The target is the FKBP-type PPIase domain of trigger factor from Mycoplasmopsis synoviae.

Target sequence: GDEVLFDFKGYIDGEAFEGGEAEDYSLVLGSAQFIAGFEEQLLGKKAGWKGEIKATFPSTYYVKNYRDKEATFEINLKEVRRVNSL

Starting nanobody, numbered sequentially along the chain: QVQLQESGGGLVQAGGSLRLSCAASERTSSISIVGWFRQGPGKEREFAAAIYRYDGSTYYADSVKGRFTISRDNDKNTVYLQMNSLKPDDTAVYYCAAIPGPRSGDVDDERTYSYWGQGTQVTVSS

Here is the predicted structure of the unmutated complex.
Amino acid sequence: GDEVLFDFKGYIDGEAFEGGEAEDYSLVLGSAQFIAGFEEQLLGKKAGWKGEIKATFPSTYYVKNYRDKEATFEINLKEVRRVNSL
Amino acid sequence: QVQLQESGGGLVQAGGSLRLSCAASERTSSISIVGWFRQGPGKEREFAAAIYRYDGSTYYADSVKGRFTISRDNDKNTVYLQMNSLKPDDTAVYYCAAIPGPRSGDVDDERTYSYWGQGTQVTVSS
């Protein structure tokens, strides 16, 4: 998948949470490193895109207070780089 | 990029104590969990302890529960592992590790951690 560079800030029930924000974070889309549904919502976006995505923490998530909670992430997509997977 | 540096390892008599430190190269709100893993002679690396930086929630392997205490000082971007009542079986290389962002996985699974220190040797003599 493509590599993206982005800022994100996450909210649960309207409140920001630690571990839920970063600036200049690099992620390979499709790598399954973030909670389910997160990476798919960045597919097809172009550099400069700003918006919100929603993803739900699994019922087995290691931070108990987030289990089954829907988080809203504010995204600032800065760069999109095509990664040669050969 | 986050770099992790362990310190505080060394030689100690059985029954003694050591405090390990893990300092991150920069403060970042993307790190949610800092953990310690250890690898003893001839053994696979195993989970020891972890702490959630936001609220201080702690996780311990059964083998260290009651003897090890993990804590954090967010102002210094440092996590500590206080190891008491040390036994020869605690001899290992101790690795600090960190989980970035809303990462999927389990806190006691080394594959969940993306950032790793170089390790510090702890040797407990009988």

All structures and outcomes here are computed, so each verdict comes from a prediction of the interface rather than a measurement.

Q: What happens when the nanobody takes Y59W in CDR2 and R103L in CDR3?

A: The variant scores below the starting design, which stays as the parent sequence. One mutation enlarges an aromatic ring and the other removes a positive charge. Neither design can be placed reliably on the target, so there are no contacts to explain the drop.

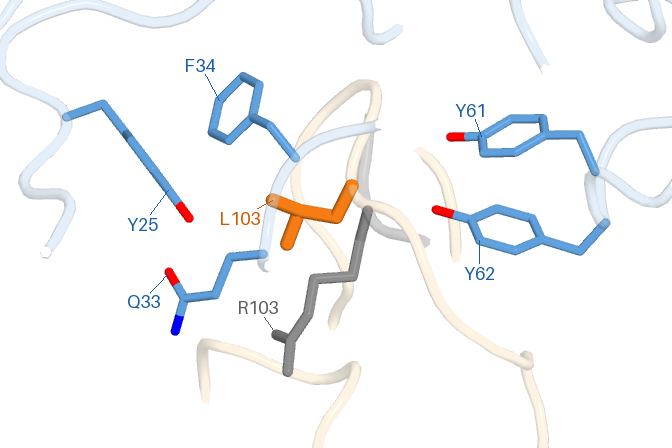
R103L near target Tyr25, Gln33, Phe34, Tyr61 and Tyr62, with the old side chain gray, the new one orange and target residues blue. Here and below, any dashes link polar atoms that lie close in one sampled model; the text counts only contacts that most of the models share.

Q: How does R103H fare on its own?

A: Predicted binding is reduced, and the mutation is dropped. Histidine is shorter than arginine and mostly uncharged, but with the binding mode still uncertain, it is unclear whether either difference matters.

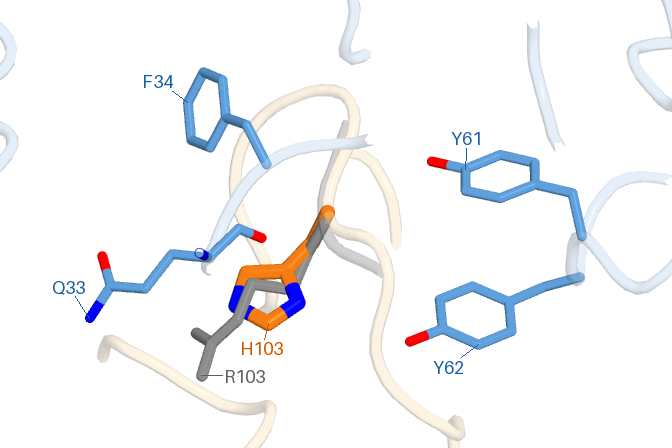
R103H beside target Gln33, Phe34, Tyr61 and Tyr62.

Q: What does Y52N do in CDR2?

A: Predicted binding is essentially unchanged, and the parent sequence keeps Tyr52. The nanobody finds no convincing position with either the aromatic ring or the small amide, so this step says little about the site.

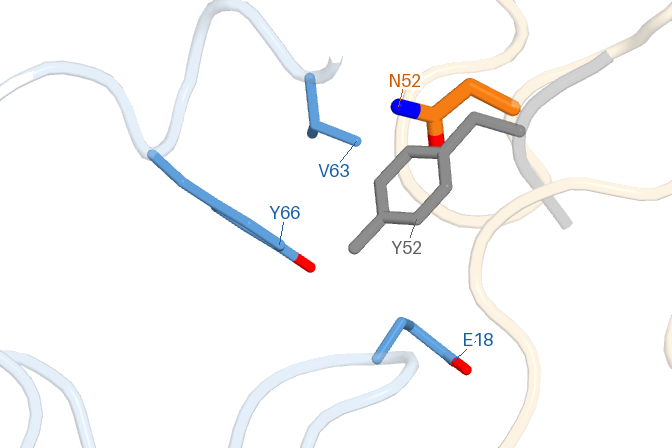
Y52N with target Glu18, Val63 and Tyr66.

Q: And D55N, in the same loop?

A: It is expected to hurt, so binder Asp55 stays. The mutation removes a negative charge while keeping nearly the same shape. Neither complex is modelled well enough to suggest a cause.

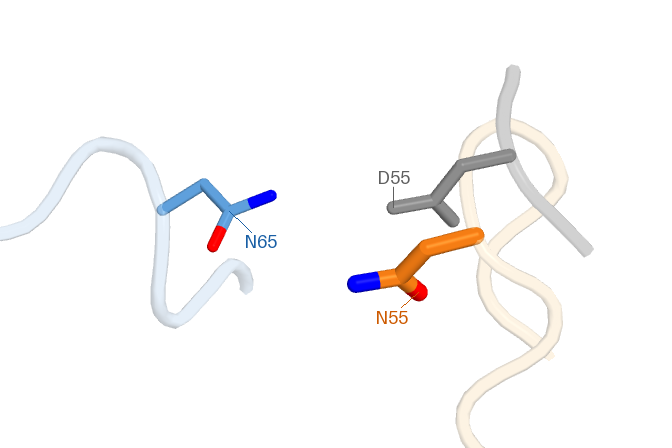
D55N near target Asn65.

Q: What comes of P100T in CDR3?

A: Predicted binding is greatly improved, and this variant becomes the parent sequence. The nanobody now takes up a well-defined position, although its Thr100 only grazes target Gly19 and Tyr25. Such light contact hardly explains the gain. Proline restricts the backbone and lacks an amide hydrogen, so replacing it may let CDR3 adopt a shape that fits the target.

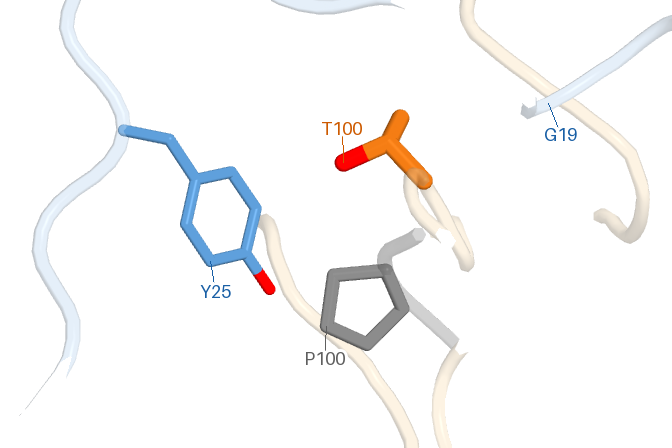
P100T with target Gly19 and Tyr25.

Q: What if Y54V in CDR2 is paired with G105Y in CDR3?

A: The pair scores far below the parent sequence and is discarded. Beforehand, binder Tyr54 rests against target Glu18, and binder Gly105 brushes target Tyr62. Afterwards the placement is uncertain. A bulky ring may not fit where glycine lets the loop turn, but the two mutations are not tested separately.

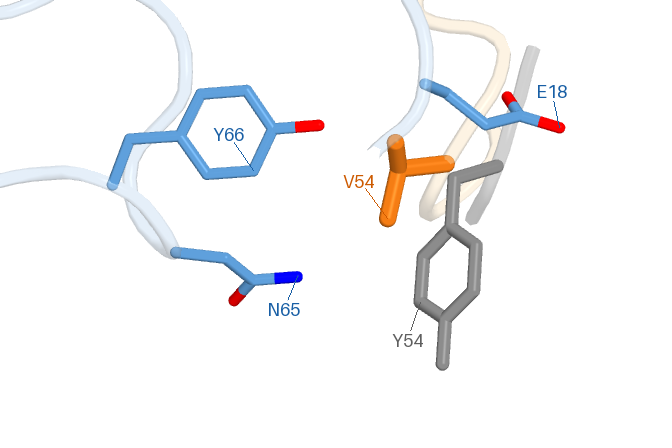
Y54V laid onto the earlier design's pose, with target Glu18, Asn65 and Tyr66.

Q: What is the effect of I33Y in CDR1 together with R103N in CDR3?

A: The variant is predicted to bind much more weakly and is not kept. In the parent sequence, Ile33 lies against target Tyr62. Binder Arg103 hydrogen-bonds to target Tyr25 and Gln33, leans on Gln33 and Phe34, and uses its backbone to hydrogen-bond with Tyr61 and Tyr62. The variant has no dependable binding mode. Asparagine is probably too short to span arginine's partners, and the new tyrosine may also crowd its site.

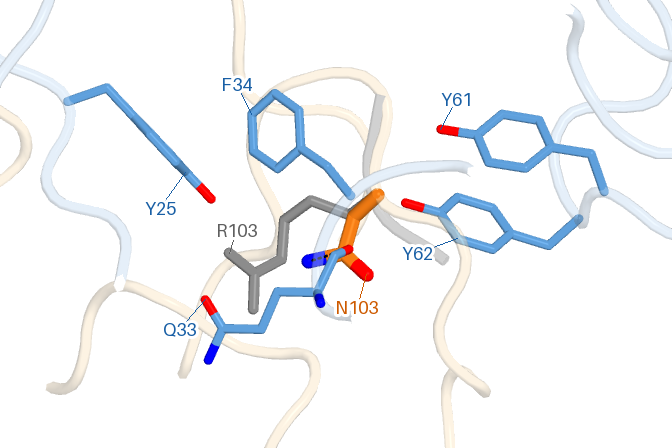
R103N among target Tyr25, Gln33, Phe34, Tyr61 and Tyr62.

Q: How does the design respond to G101L in CDR3?

A: Predicted binding is improved, and Leu101 joins the parent sequence. The glycine offers only a backbone-to-backbone hydrogen bond with target Gly19. Leucine keeps that bond and nestles against target Phe17, Gly19, Tyr61, Tyr62 and Tyr66, while binder Thr100 gains contact with target Phe8. The likely benefit is that a hydrophobic side chain now fills a space lined with aromatic rings.

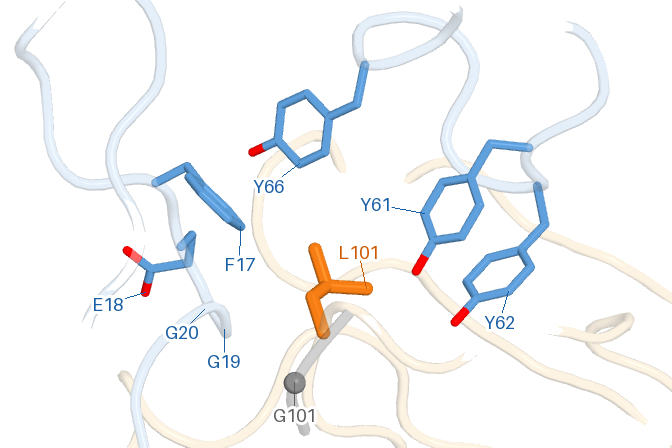
G101L with target Phe17, Gly19, Tyr61, Tyr62 and Tyr66.

Q: What about S29R in CDR1 with Y54S in CDR2?

A: This variant scores above the parent sequence, and both mutations are carried forward. Binder Arg29 keeps the serine's backbone hydrogen bond to target Gly19, but lies against target Glu21 where the serine makes a hydrogen bond. Binder Ser54 gives up most of the tyrosine's contact with target Glu18, and neighbouring binder Arg53 gains a salt bridge to that glutamate. Positive charge plausibly suits this acidic loop, though neither mutation can take the credit alone.

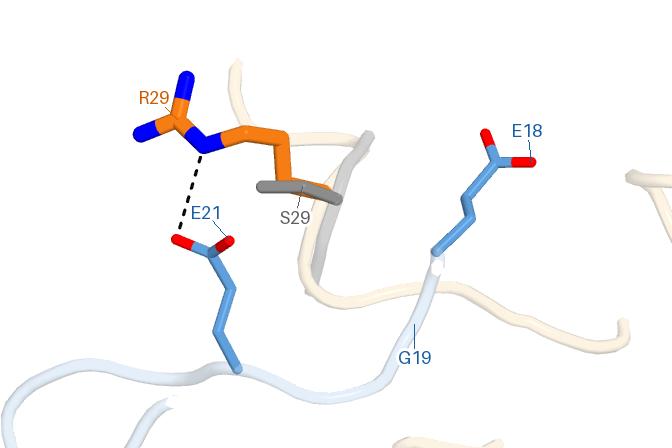
S29R beside target Glu18, Gly19 and Glu21.

Q: What does T100S do in CDR3?

A: It is expected to hurt, so the parent sequence retains Thr100. Threonine sits against target Phe8 and Tyr25, whereas serine only skims target Gly19 and Tyr25. Both carry a hydroxyl, which suggests that threonine's extra methyl group supplies useful contact with the rings.

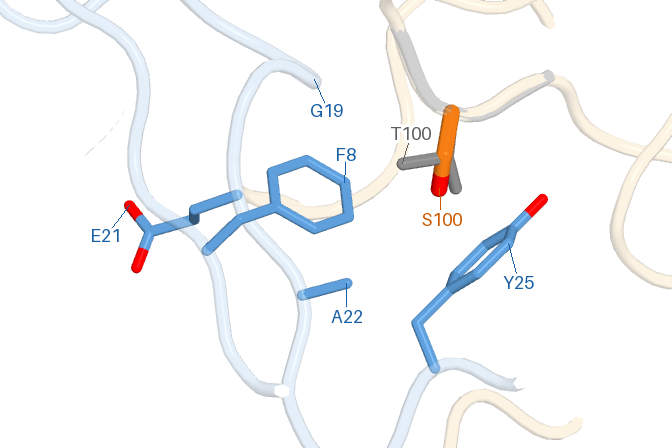
T100S with target Phe8, Gly19, Glu21, Ala22 and Tyr25.

Q: And L101V, one position along?

A: Predicted binding is sharply reduced, and leucine stays. In the current parent sequence, Leu101 contacts target Phe17, Gly19, Tyr61, Tyr62, Val63 and Tyr66. Valine keeps the backbone hydrogen bond and picks up target Phe57, but no longer packs against Gly19, Tyr62 or Val63. A new hydrogen bond from the backbone of binder Ser54 to target Glu18 does not compensate. Hydrophobicity alone seems insufficient without leucine's reach and shape.

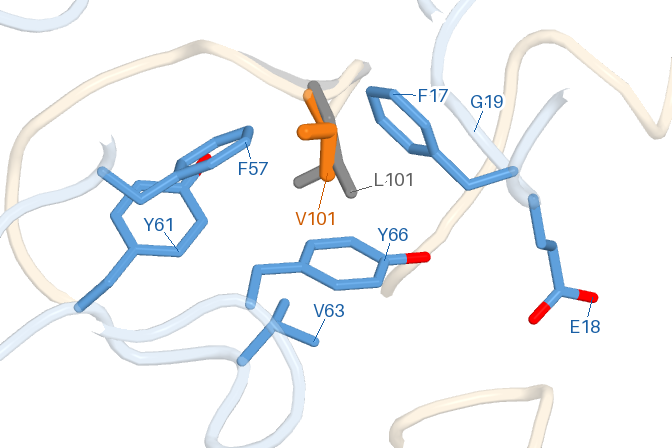
L101V among target Phe17, Gly19, Phe57, Tyr61, Val63 and Tyr66.

Q: What happens when L101V is combined with S114L, also in CDR3?

A: The combination scores far below the parent sequence and is set aside. Binder Val101 shows the same contacts as in the previous step. Binder Leu114 still touches target Tyr25 but cannot make the serine's hydrogen bond to it. Binder Thr100 loses target Phe8 and gains a hydrogen bond to the backbone of target Gly19. Since L101V alone causes a large drop, the effect of S114L is unclear.

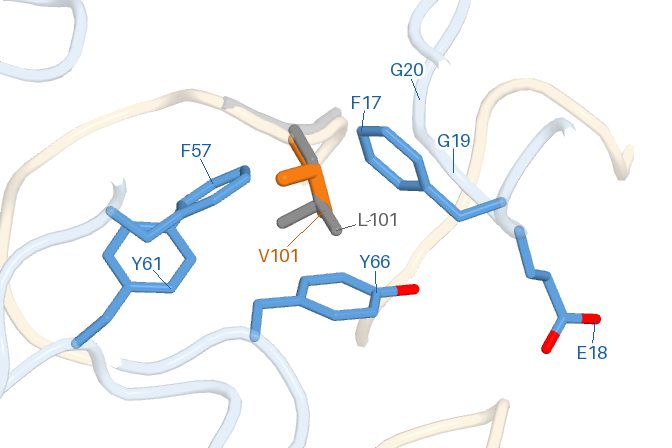
L101V beside target Phe17, Gly19, Phe57, Tyr61 and Tyr66.

Q: How do the CDR3 mutations L101D and S104L fare together?

A: The variant is predicted to bind far more weakly, and neither mutation is kept. In the parent sequence, Leu101 fills the aromatic pocket and Ser104 hydrogen-bonds to the backbone of target Ala32 and Gln33. The variant cannot be positioned with confidence. Aspartate would bury a charge among rings, and leucine at 104 lacks a hydroxyl, so either could be responsible.

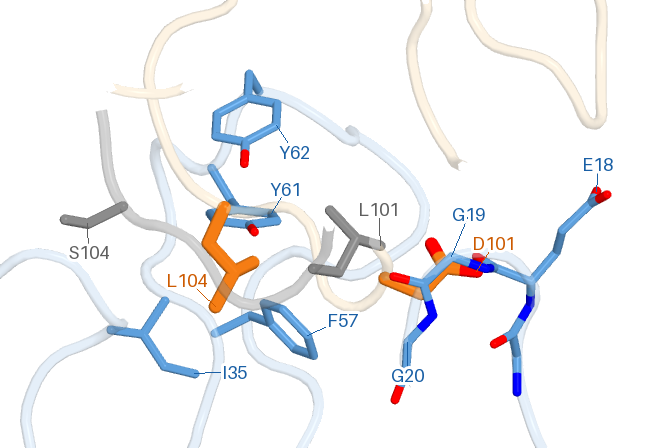
S104L and L101D laid onto the earlier design's pose, with target Phe17, Ile35, Phe57, Tyr61 and Tyr62.

Q: What follows from I99V with L101I in the same loop?

A: Predicted binding is greatly reduced, so the parent sequence stands. Its Ile99 presses on target Tyr62, a ring that its Leu101 also contacts, while the variant has no reliable placement. Isoleucine, like valine, branches next to the backbone and may fit poorly at 101. Shortening residue 99 could contribute too.

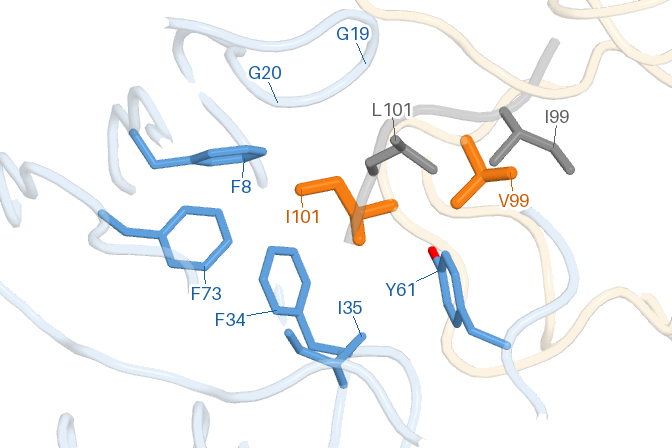
L101I and I99V with target Phe8, Gly19, Phe34, Ile35, Tyr61 and Phe73.

Q: What do T100F and Y115M do in CDR3?

A: Together they are expected to hurt badly, and both are dropped. Binder Thr100 lies against target Phe8 and Tyr25, and binder Tyr115 lightly touches target Ala22 and Tyr25. With the mutations, no clear binding mode emerges. Phenylalanine may be too large for the threonine's space, although this step does not isolate it.

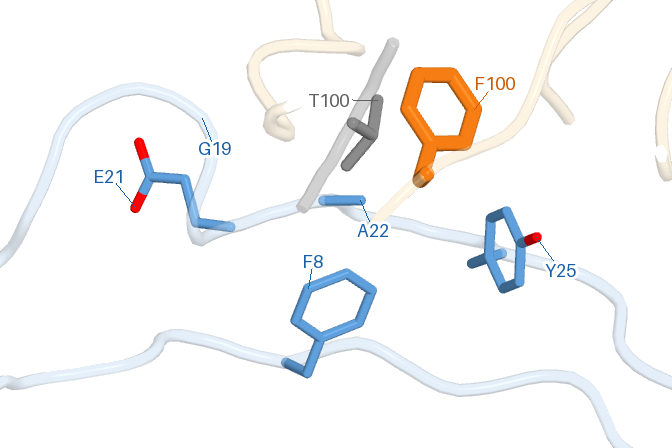
T100F near target Phe8, Gly19, Glu21, Ala22 and Tyr25.

Q: What is the result of S32A in CDR1 with S57T in CDR2?

A: The variant is predicted to bind more tightly, and both mutations are kept. Binder residue 32 only brushes target Glu18 and Gly19 before and after, and residue 57 has no consistent target contact in either form. Binder Arg53 gains packing against target Glu18, hinting at an indirect effect, but the mutated residues' own contacts do not explain the gain.

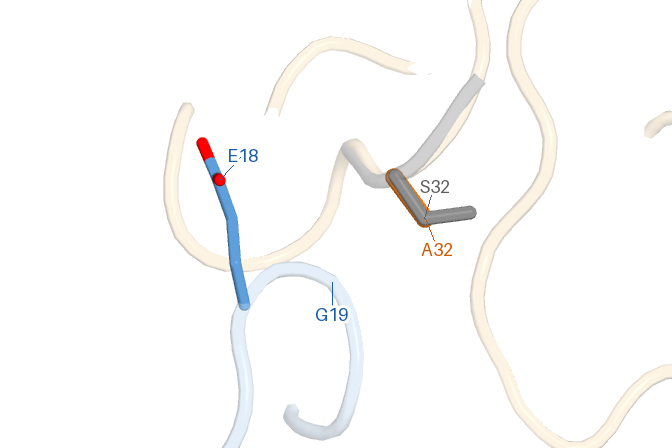
S32A beside target Glu18 and Gly19.

Q: Which design comes out best overall?

A: The one carrying S29R, S32A, Y54S, S57T, P100T and G101L. It scores far above the starting nanobody and has a confidently predicted interface.

Final sequence: QVQLQESGGGLVQAGGSLRLSCAASERTRSIAIVGWFRQGPGKEREFAAAIYRSDGTTYYADSVKGRFTISRDNDKNTVYLQMNSLKPDDTAVYYCAAITLPRSGDVDDERTYSYWGQGTQVTVSS

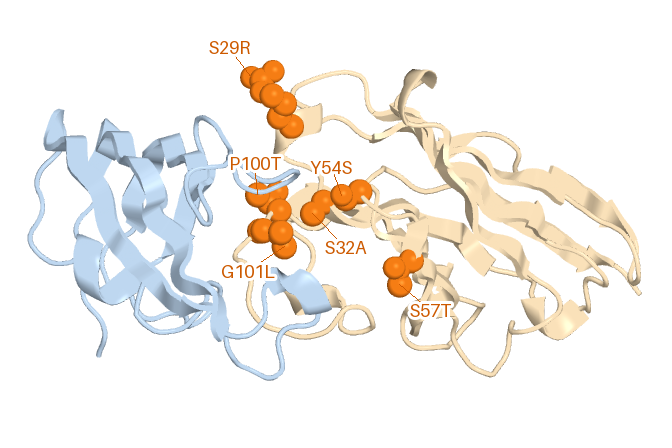
The whole final complex, with the target pale blue, the binder pale orange and side chains that differ from the start as orange spheres.

Q: What does this target want from a binder?

A: The predictions favor a CDR3 that fits hydrophobic side chains closely into the target's aromatic surface. At its centre are binder Thr100 against target Phe8, binder Leu101 among target Phe17, Tyr61, Tyr62 and Tyr66, and binder Pro102, never varied, against target Phe8, Phe34, Ile35, Phe38, Phe57 and Phe73. Binder Ile33, Ile99, Val107 and Thr112 gather around target Tyr62.

Around that core, the models favor polar partners. Binder Arg103, Ser104 and Ser114 between them hydrogen-bond to target Tyr25, Ala32 and Gln33, and binder Tyr52 to target Tyr66. Binder Arg27, Arg29 and Arg53 form salt bridges with target Glu23, Glu21 and Glu18, respectively.

The predictions argue against proline or serine at binder position 100, glycine or valine at 101, histidine at 103 and asparagine at 55. Paired mutations suggest, less firmly, avoiding a large ring at 100 or 105, aspartate or isoleucine at 101, and loss of the hydrogen-bonding side chains at 103 and 104.